# Substitutions in a nanobody modelled against a GyrI-like protein

The target was a GyrI-like domain-containing protein from Edaphocola.

Target sequence, possibly a single domain: MEPQVVMLEPIRIGGYSTQTSYLVNTLAQLWGRFMPQRKQIQLPADDNLYSVAVYPEDFFEGMQPGKLFERRAAVCMNEATVLLPDMEEWIIPGGLYAVFRHVGAHTDMRTIDYIFREWLPQNGFYALDARPHFEILGAKYKQGDPASEEDIYIPVRKK

Starting nanobody, numbered sequentially rather than by an antibody scheme: QVQLVESGGRLVQTGGSLRLSCAASGDTSSVIFMGWFRQAPGKEREFVAAIRGSDDSTYYADSVAGRFTISRDNAKNTVALQMNSLKPEDTAIYYCAALGPQRGPGDHNYWGQGTQVTVSS

Folding the sequences together gives this model.
Amino acid sequence: MEPQVVMLEPIRIGGYSTQTSYLVNTLAQLWGRFMPQRKQIQLPADDNLYSVAVYPEDFFEGMQPGKLFERRAAVCMNEATVLLPDMEEWIIPGGLYAVFRHVGAHTDMRTIDYIFREWLPQNGFYALDARPHFEILGAKYKQGDPASEEDIYIPVRKK
Amino acid sequence: QVQLVESGGRLVQTGGSLRLSCAASGDTSSVIFMGWFRQAPGKEREFVAAIRGSDDSTYYADSVAGRFTISRDNAKNTVALQMNSLKPEDTAIYYCAALGPQRGPGDHNYWGQGTQVTVSS
């Protein structure tokens, strides 16, 4: 499984966020809040959903299961997009990303395991960068379906 | 999918010792931590101990640190909790957990059915 490494422009996104950890998983509550309300967002820039993970700087150094990190459920924005009053806006920074196509249910972790246990340690050219990680859930995304497709974006830098 | 089966829970006296075991089956390749949680009657489930799959680093709740030890056997896909110097407040149903990466909608954690530990005076 080889990624495409692409240079991205910054992406404006808007939605809801939560603090989570491996011990206290709040993702279901985040998405349960976001999905009904997203229908009220006016004129999103595309039809995709954005699932973002924002880690504190030292998160991967001595990773503890109770250490908090941020997750975001969002849509892409442009100048015409109108969010709900309680939603936040963010910028996904531009730069190099390794893009992996995941085929499987969202609970199928084999692609994520490959990225972190095999590709990142062995590729020789790219290192993990401190920018957010994200997934784009497009038209082929089907929650709970083994035929579901999504793109996983891993921030990288040249070694 | 991951299935978890706990064993070893029983009645023990204060100051005693007990070893719990958890057998994991299915695809565990993406599990980041294996761990133990417990739930006493009328209380919320609480964290007890975890072991990280990548390097066997261990983590403990303050209430059990120094008394409990988590370990794993990758060849048998099992995780154990050695519980020493048991106190009545350790009485609970103990649940094995497999904690995965946090991504997208839904719960990525797997839980066993639980095993009862009772510590008598």
């Amino acid at each position: 499984m080889e990624p495409q490494v692409v240079m991205l422009e910054p992406i404006r996104i808007g939605g809801y966020s939560t603090q989570t950890s491996y011990l206290v998983n709040t993702l279901a509550q985040l998405w349960g809040r976001f999905m009904p309300q997203r229908k009220q967002i006016q004129l999103p820039a595309d039809d995709n959903l954005y699932s973002v993970a924002v880690y504190p700087e030292d998160f991967f150094e001595g990773m503890q299961p109770g250490k908090l990190f941020e997750r975001r459920a969002a849509v892409c924005m442009n100048e015409a997009t109108v969010l709900l009053p309680d939603m936040e806006e963010w910028i996904i920074p531009g730069g190099l990303y390794a893009v992996f196509r995941h085929v499987g249910a969202h609970t199928d972790m084999r692609t994520i395991d490959y990225i972190f246990r095999e590709w990142l340690p062995q590729n020789g050219f790219y290192a993990l960068d401190a920018r957010p990680h994200f997934e784009i859930l497009g038209a082929k995304y089907k929650q709970g379906d083994p035929a579901s497709e999504e793109d996983i974006y891993i921030p990288v830098r040249k070694k | 999918q991951v299935q978890l089966v706990e064993s070893g829970g029983r009645l023990v006296q204060t100051g005693g010792s007990l070893r719990l075991s958890c057998a994991a089956s299915g695809d565990t390749s993406s599990v980041i931590f294996m761990g133990w949680f417990r739930q006493a009657p009328g209380k919320e489930r609480e964290f007890v101990a975890a072991i990280r799959g990548s390097d066997d680093s261990t983590y403990y709740a303050d209430s059990v640190a120094g008394r409990f030890t988590i370990s794993r056997d990758n060849a048998k896909n099992t995780v154990a909790l050695q519980m020493n110097s048991l106190k009545p407040e350790d009485t609970a149903i103990y649940y094995c957990a497999a904690l995965g990466p946090q991504r997208g909608p839904g719960d990525h954690n797997y839980w066993g059915q639980g095993t009862q530990v009772t510590v008598s005076s």

All structures and binding outcomes here were computational predictions, and none was measured.

## D27E and L99Y

The first candidate combined D27E in CDR1 with L99Y in CDR3, and predicted binding was reduced. Binder D27 had made no consistent contact, while L99 only grazed target Y22 and L23. Tyrosine may have been too bulky there, but the candidate could not be placed reliably. The starting design remained the template, the best so far.

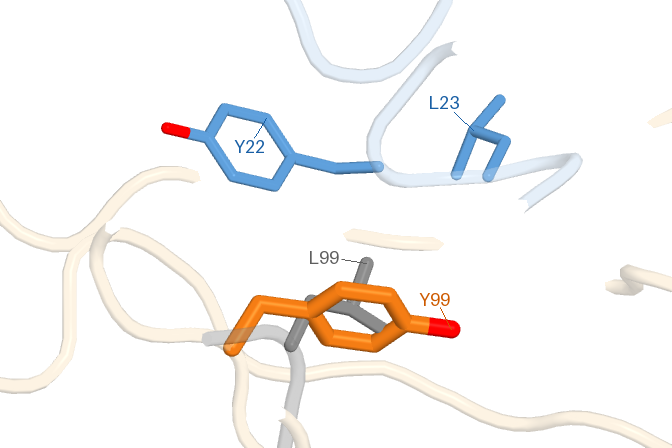
L99Y near target Y22 and L23, with the old side chain gray, the new one orange and target residues blue. Each close-up shows one of several predicted models, with close polar atoms joined by dashes; a bond that most other predictions lack is treated as absent in the text.

## Y59V and Q102P

With Y59V in CDR2 and Q102P in CDR3, predicted binding was essentially unchanged. V59 kept target P65 but lost Q64. P102 gave up hydrogen bonds to target T20 and S21, retained the backbone bond to R71, and lay against T20, Y22, L27 and F69. Nonpolar packing perhaps compensated for the missing bonds. Neither substitution was kept.

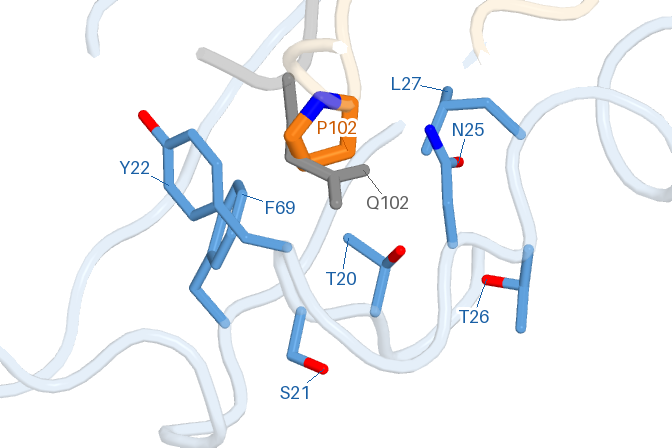
Q102P among target T20, S21, Y22, L27 and F69.

## S30R and D107F

Pairing S30R in CDR1 with D107F in CDR3 was computed to be unfavorable. Binder S30 had rested against target M109, and D107 had brushed N25. Both replacements added considerable bulk, but without a dependable pose neither could be singled out. The template stood.

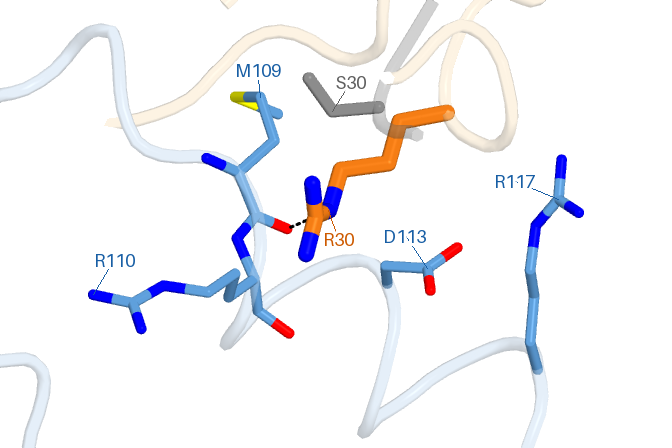
S30R beside target M109, R110, D113 and R117.

## L99F and G104D

The CDR3 substitutions L99F and G104D were predicted to destabilize the complex severely, and were dropped. No convincing pose emerged. Binder G104 had sat loosely near target L27, W31, S51, R71 and E135, so aspartate may have put a charge against hydrophobic groups and another carboxylate. The larger ring at binder position 99 could also have contributed.

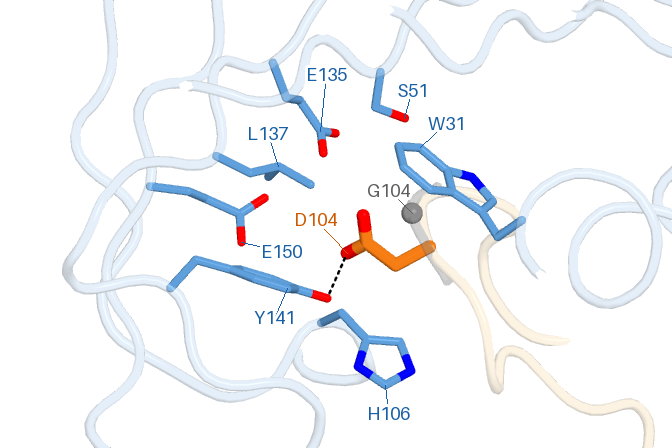
G104D with target W31, S51, E135 and L137.

## P101G, R103H and H108T

Three CDR3 substitutions, P101G, R103H and H108T, left predicted binding about the same. G101 largely released target M109, and T108 touched T107 instead of H106. H103 lost the arginine's salt bridges to target E135 and E150 and settled against H102, H106 and M109. Those bridges were apparently dispensable in this combination. The template was retained.

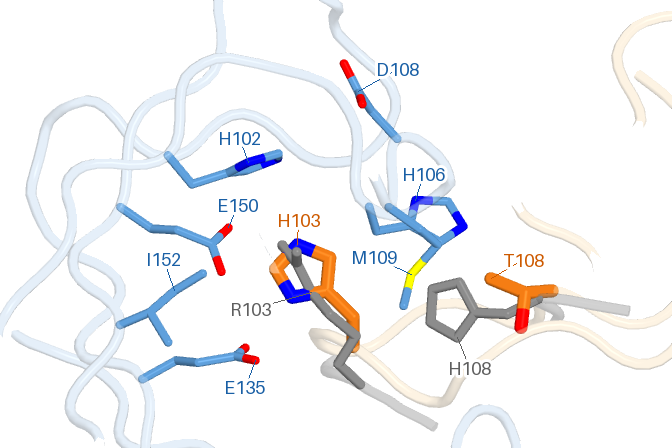
R103H and H108T near target H102, H106, M109, E135 and E150.

## F33Y and G106K

The candidate carrying F33Y in CDR1 and G106K in CDR3 was expected to be a weaker binder and was set aside. Binder F33 had lain against target Y22 and P65, with G106 just reaching L27 and A28. A hydroxyl or a long charged chain might suit these largely nonpolar spots poorly, though the modelled pose was too uncertain to tell.

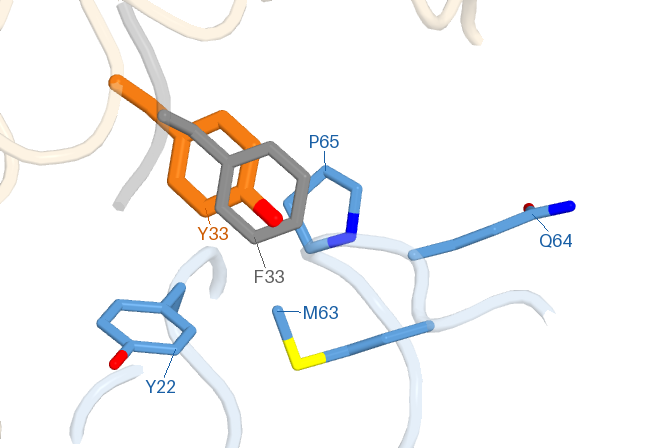
F33Y beside target Y22, M63, Q64 and P65.

## S29R, G104P and Y110Q

Together, S29R in CDR1 and G104P and Y110Q in CDR3 were predicted to improve binding. Where glycine had made only glancing contacts, P104 nestled against target W31, S51 and L137, plausibly filling space while stiffening the loop. R29 gained a backbone hydrogen bond to target R117, whereas serine had only skimmed D113. Q110 lost the tyrosine's faint contact with target T107. Credit could not be divided, and all three entered the template.

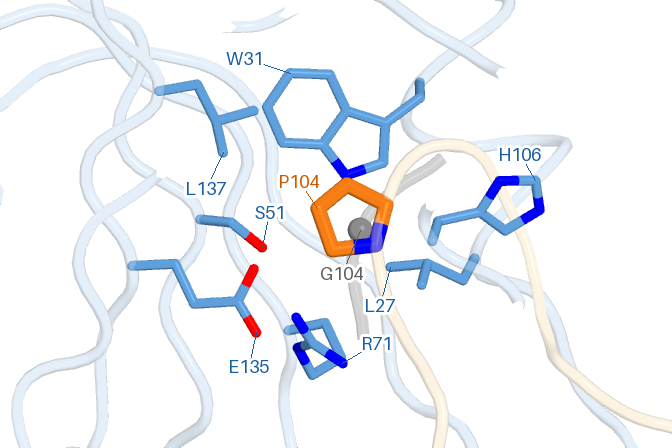
G104P among target L27, W31, S51, E135 and L137.

## L99F and G106R

Combining L99F with G106R sharply reduced predicted binding. Binder F99 made fuller contact with target Y22 and L23, and R106 met A28, while binder R103 lost its contact with target H102. The contacts did not readily explain so large a decline, although replacing a glycine may have strained CDR3. Both were discarded.

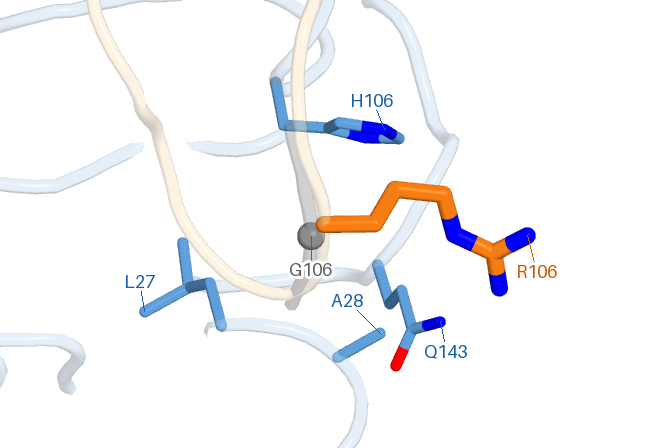
G106R near target L27, A28, H106 and Q143.

## G100L and P101F

The adjacent CDR3 substitutions G100L and P101F were computed to be favorable. L100 added only a light touch on target M109 to the glycine's faint contact with Y22. F101 kept target I112 but lost the proline's contact with M109, and binder H108 regained target H106. More hydrophobic bulk beside these nonpolar residues may have helped, though the contacts showed no clear cause. This candidate became the template.

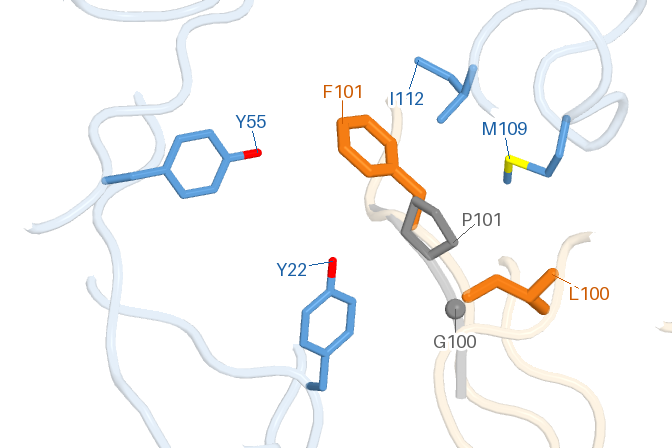
G100L and P101F with target Y22, Y55, M109 and I112.

## R52M and Q102R

R52M in CDR2, together with Q102R, was predicted to impair binding greatly, and neither was adopted. Binder R52 had contacted target G62, while Q102 hydrogen-bonded to T20, S21 and R71. No reliable arrangement was found for the candidate. Since proline had been tolerated at 102, arginine's length and charge seemed likelier problems than lost side-chain bonds, although M52 could equally have been responsible.

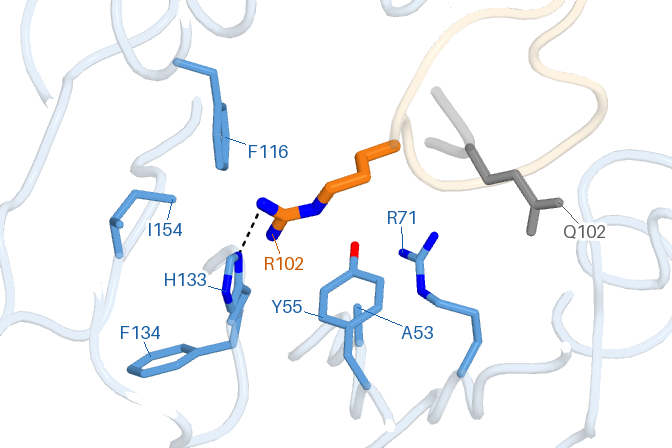
Q102R with target Y55, R71, F116 and H133.

## A50L and P104R

With A50L in CDR2 and P104R, the candidate was expected to be a much weaker binder. L50 made closer contact with target P65 than alanine had. R104 abandoned target W31, S51 and L137 for a hydrogen bond to H102 and a salt bridge to E150, while binder R103 lost its own bond to H102. The new polar contacts probably failed to repay the lost proline packing. The template stayed.

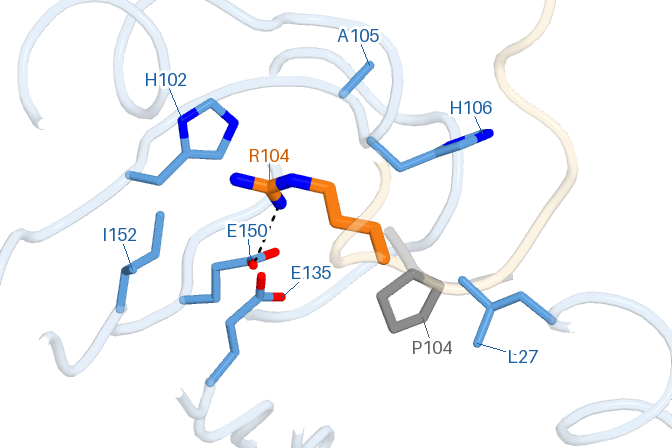
P104R near target H102, H106, E135 and E150.

## Y59E and P105Y

Introducing Y59E alongside P105Y in CDR3 was computed to be strongly unfavorable. E59 still touched target P65. Whereas P105 had contacted target H106 and Q143, Y105 reached W31, M35, Y141 and Q143, adding a backbone hydrogen bond to the last. This broader footprint did not explain the decline; a charge beside target P65 or a less constrained loop might. Neither was carried forward.

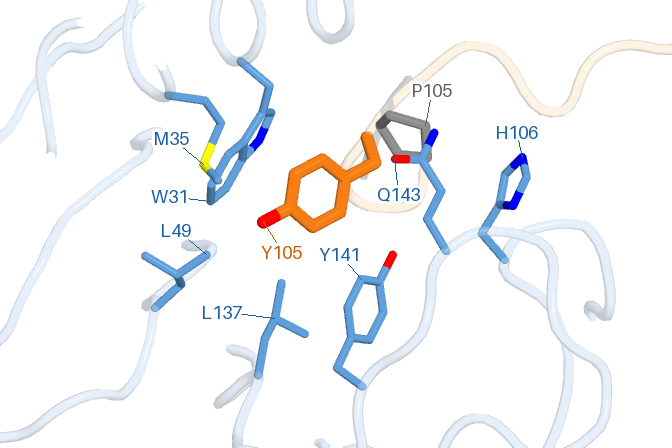
P105Y among target W31, M35, Y141 and Q143.

## F33V and H108L

Predicted binding fell steeply with F33V and H108L, so both were rejected. Binder F33 had spanned target Y22, M63 and P65, and H108 had leaned on H106 and M109. The candidate had no trustworthy pose, but valine was probably too short to cover the patch under the phenyl ring, and leucine removed histidine's polar character.

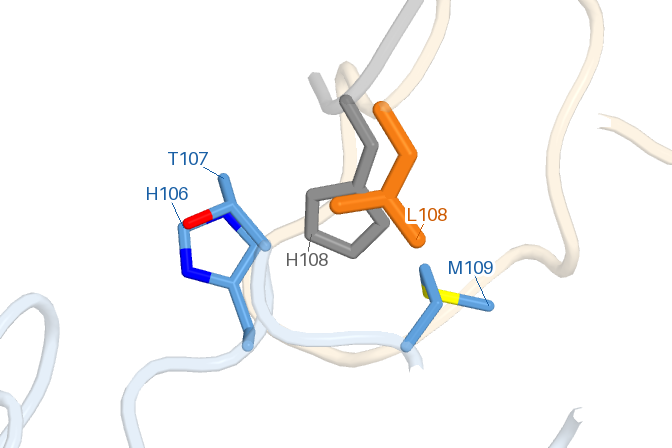
H108L beside target H106, T107 and M109.

## Y59W, L99K and H108I

The combination of Y59W, L99K and H108I was predicted to destabilize the complex markedly. It disturbed three template contacts: binder Y59 with target P65, L99 with Y22, and H108 with H106 and M109. Lysine may have been costly in a hydrophobic position, but the complex could not be modelled with confidence. The template was unaltered.

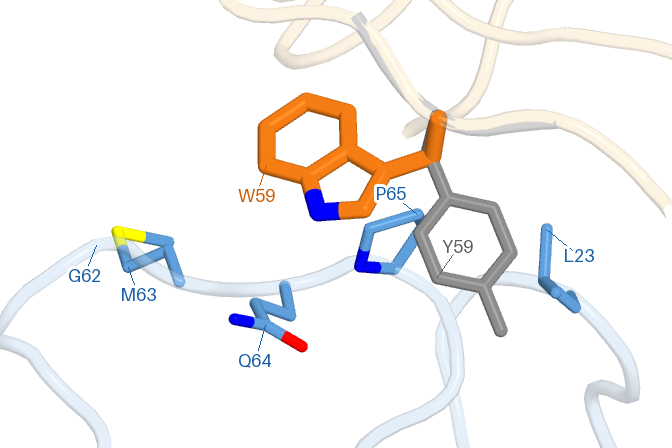
Y59W, laid onto the earlier design's pose, near target M63, Q64 and P65.

## L99S and G106S

Two serines, L99S and G106S, gave a candidate expected to bind far more weakly. S99 still met target Y22. S106 contacted target H106 instead of hovering near N25, L27 and A28, and binder H108 lost its hold on that histidine. Even a small side chain at binder 106 may have upset the loop, though serine also offered less nonpolar surface at 99. Neither was kept.

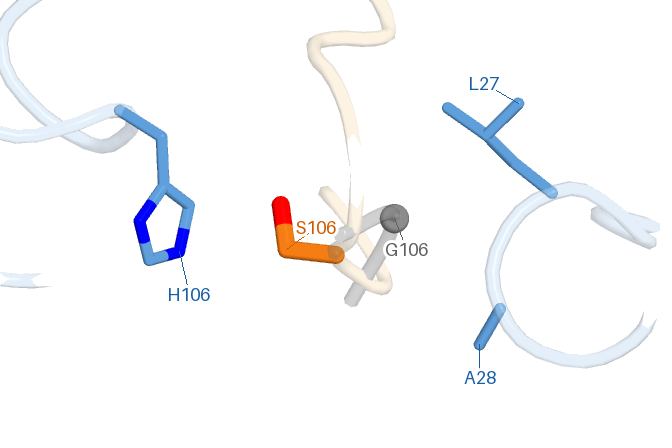
G106S with target L27, A28 and H106.

## R29Y and Q110Y

R29Y, paired with the reversion Q110Y, was predicted to stabilize the complex. Y29 preserved the backbone hydrogen bond to target R117 and also lay against D113 and R117, while binder S30 gained a hydrogen bond to D113. An aromatic ring plausibly suited the target's arginine better than another positive charge did. Position 110 made no lasting contact either way, although an indirect effect remained possible. Both joined the template.

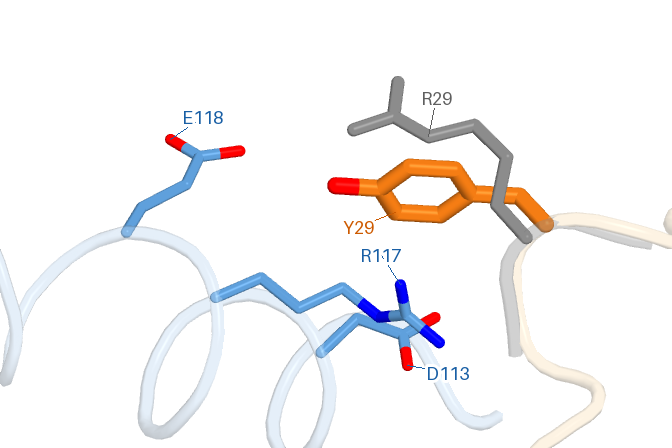
R29Y beside target D113, R117 and E118.

## Y59F, F101T and R103K

After Y59F, F101T and R103K, predicted binding was effectively unchanged. F59 lost a hydrogen bond to the backbone of target M63 but retained Q64 and P65. T101 kept target M109 and I112, giving up F116, which F101 reached in this template. K103 preserved both salt bridges, to target E135 and E150. Enough of each interaction seemingly survived, and the template remained.

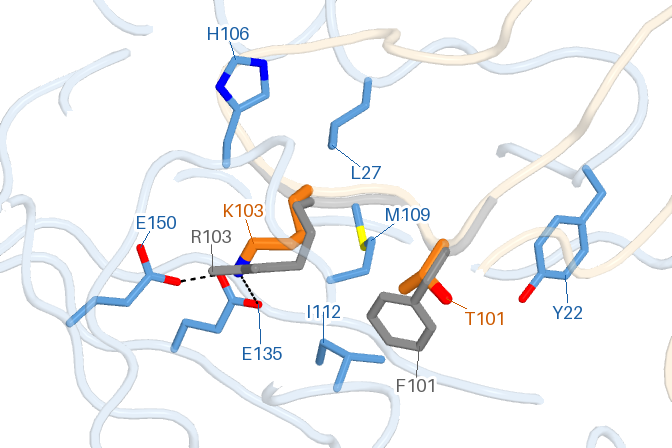
R103K and F101T near target M109, I112, E135 and E150.

## Q102G, P105R and H108P

Substituting Q102G, P105R and H108P was computed to be highly unfavorable, and no credible pose resulted. The substitutions removed binder Q102's side-chain bonds to target T20 and S21, the P105 ring against W31, H106 and Q143, and the H108 ring against H106, T107 and M109. Adding a glycine and relocating a proline may also have reshaped CDR3. None was retained.

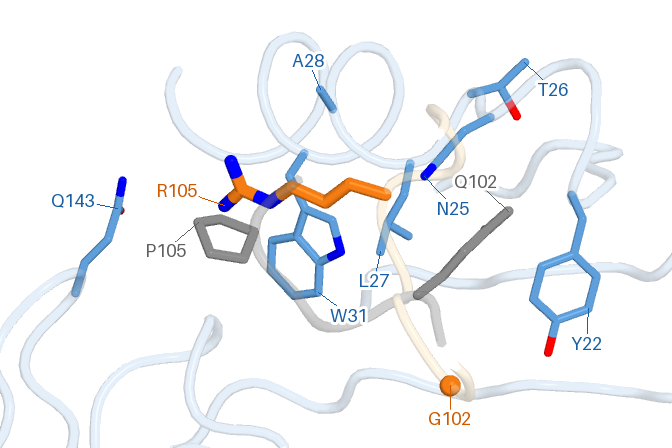
P105R and Q102G, laid onto the earlier design's pose, near target Y22, N25, W31 and Q143.

## The resulting design and the target's preferences

The best design was the template produced by R29Y and Q110Y. It differed from the start by S29Y, G100L, P101F and G104P, had a confidently modelled interface, and was predicted to bind far better.

Final sequence: QVQLVESGGRLVQTGGSLRLSCAASGDTYSVIFMGWFRQAPGKEREFVAAIRGSDDSTYYADSVAGRFTISRDNAKNTVALQMNSLKPEDTAIYYCAALLFQRPPGDHNYWGQGTQVTVSS

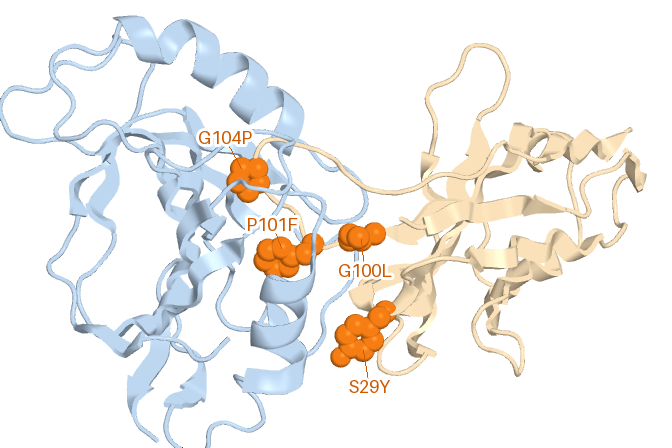
The final complex, with the target pale blue, the binder pale orange and side chains differing from the start as orange spheres.

Because substitutions always came in groups, the preferences were inferences. The predictions favored a CDR3 with compact prolines at 104 and 105 near target W31, and hydrophobic residues at 100 and 101 near M109 and I112, though smaller side chains were tolerated at 101. Binder Q102 bonded to target T20, S21 and R71, with proline an acceptable alternative. Arginine or lysine at 103 paired with target E135 and E150, and histidine was also tolerated.

Outside CDR3, the predictions favored binder Y29 against target D113 and R117, with S30 bonding to D113. Binder I32, F33, F37 and F47 covered target Y22 and L23, while tyrosine, phenylalanine or valine at 59 could meet P65.

The predictions disfavored every candidate that replaced binder F33, L99, P105 or G106, put a charge at 104, or introduced leucine, isoleucine or proline at 108. They favored snug nonpolar packing by a loop that kept its shape, and extra contacts alone did not ensure stronger predicted binding.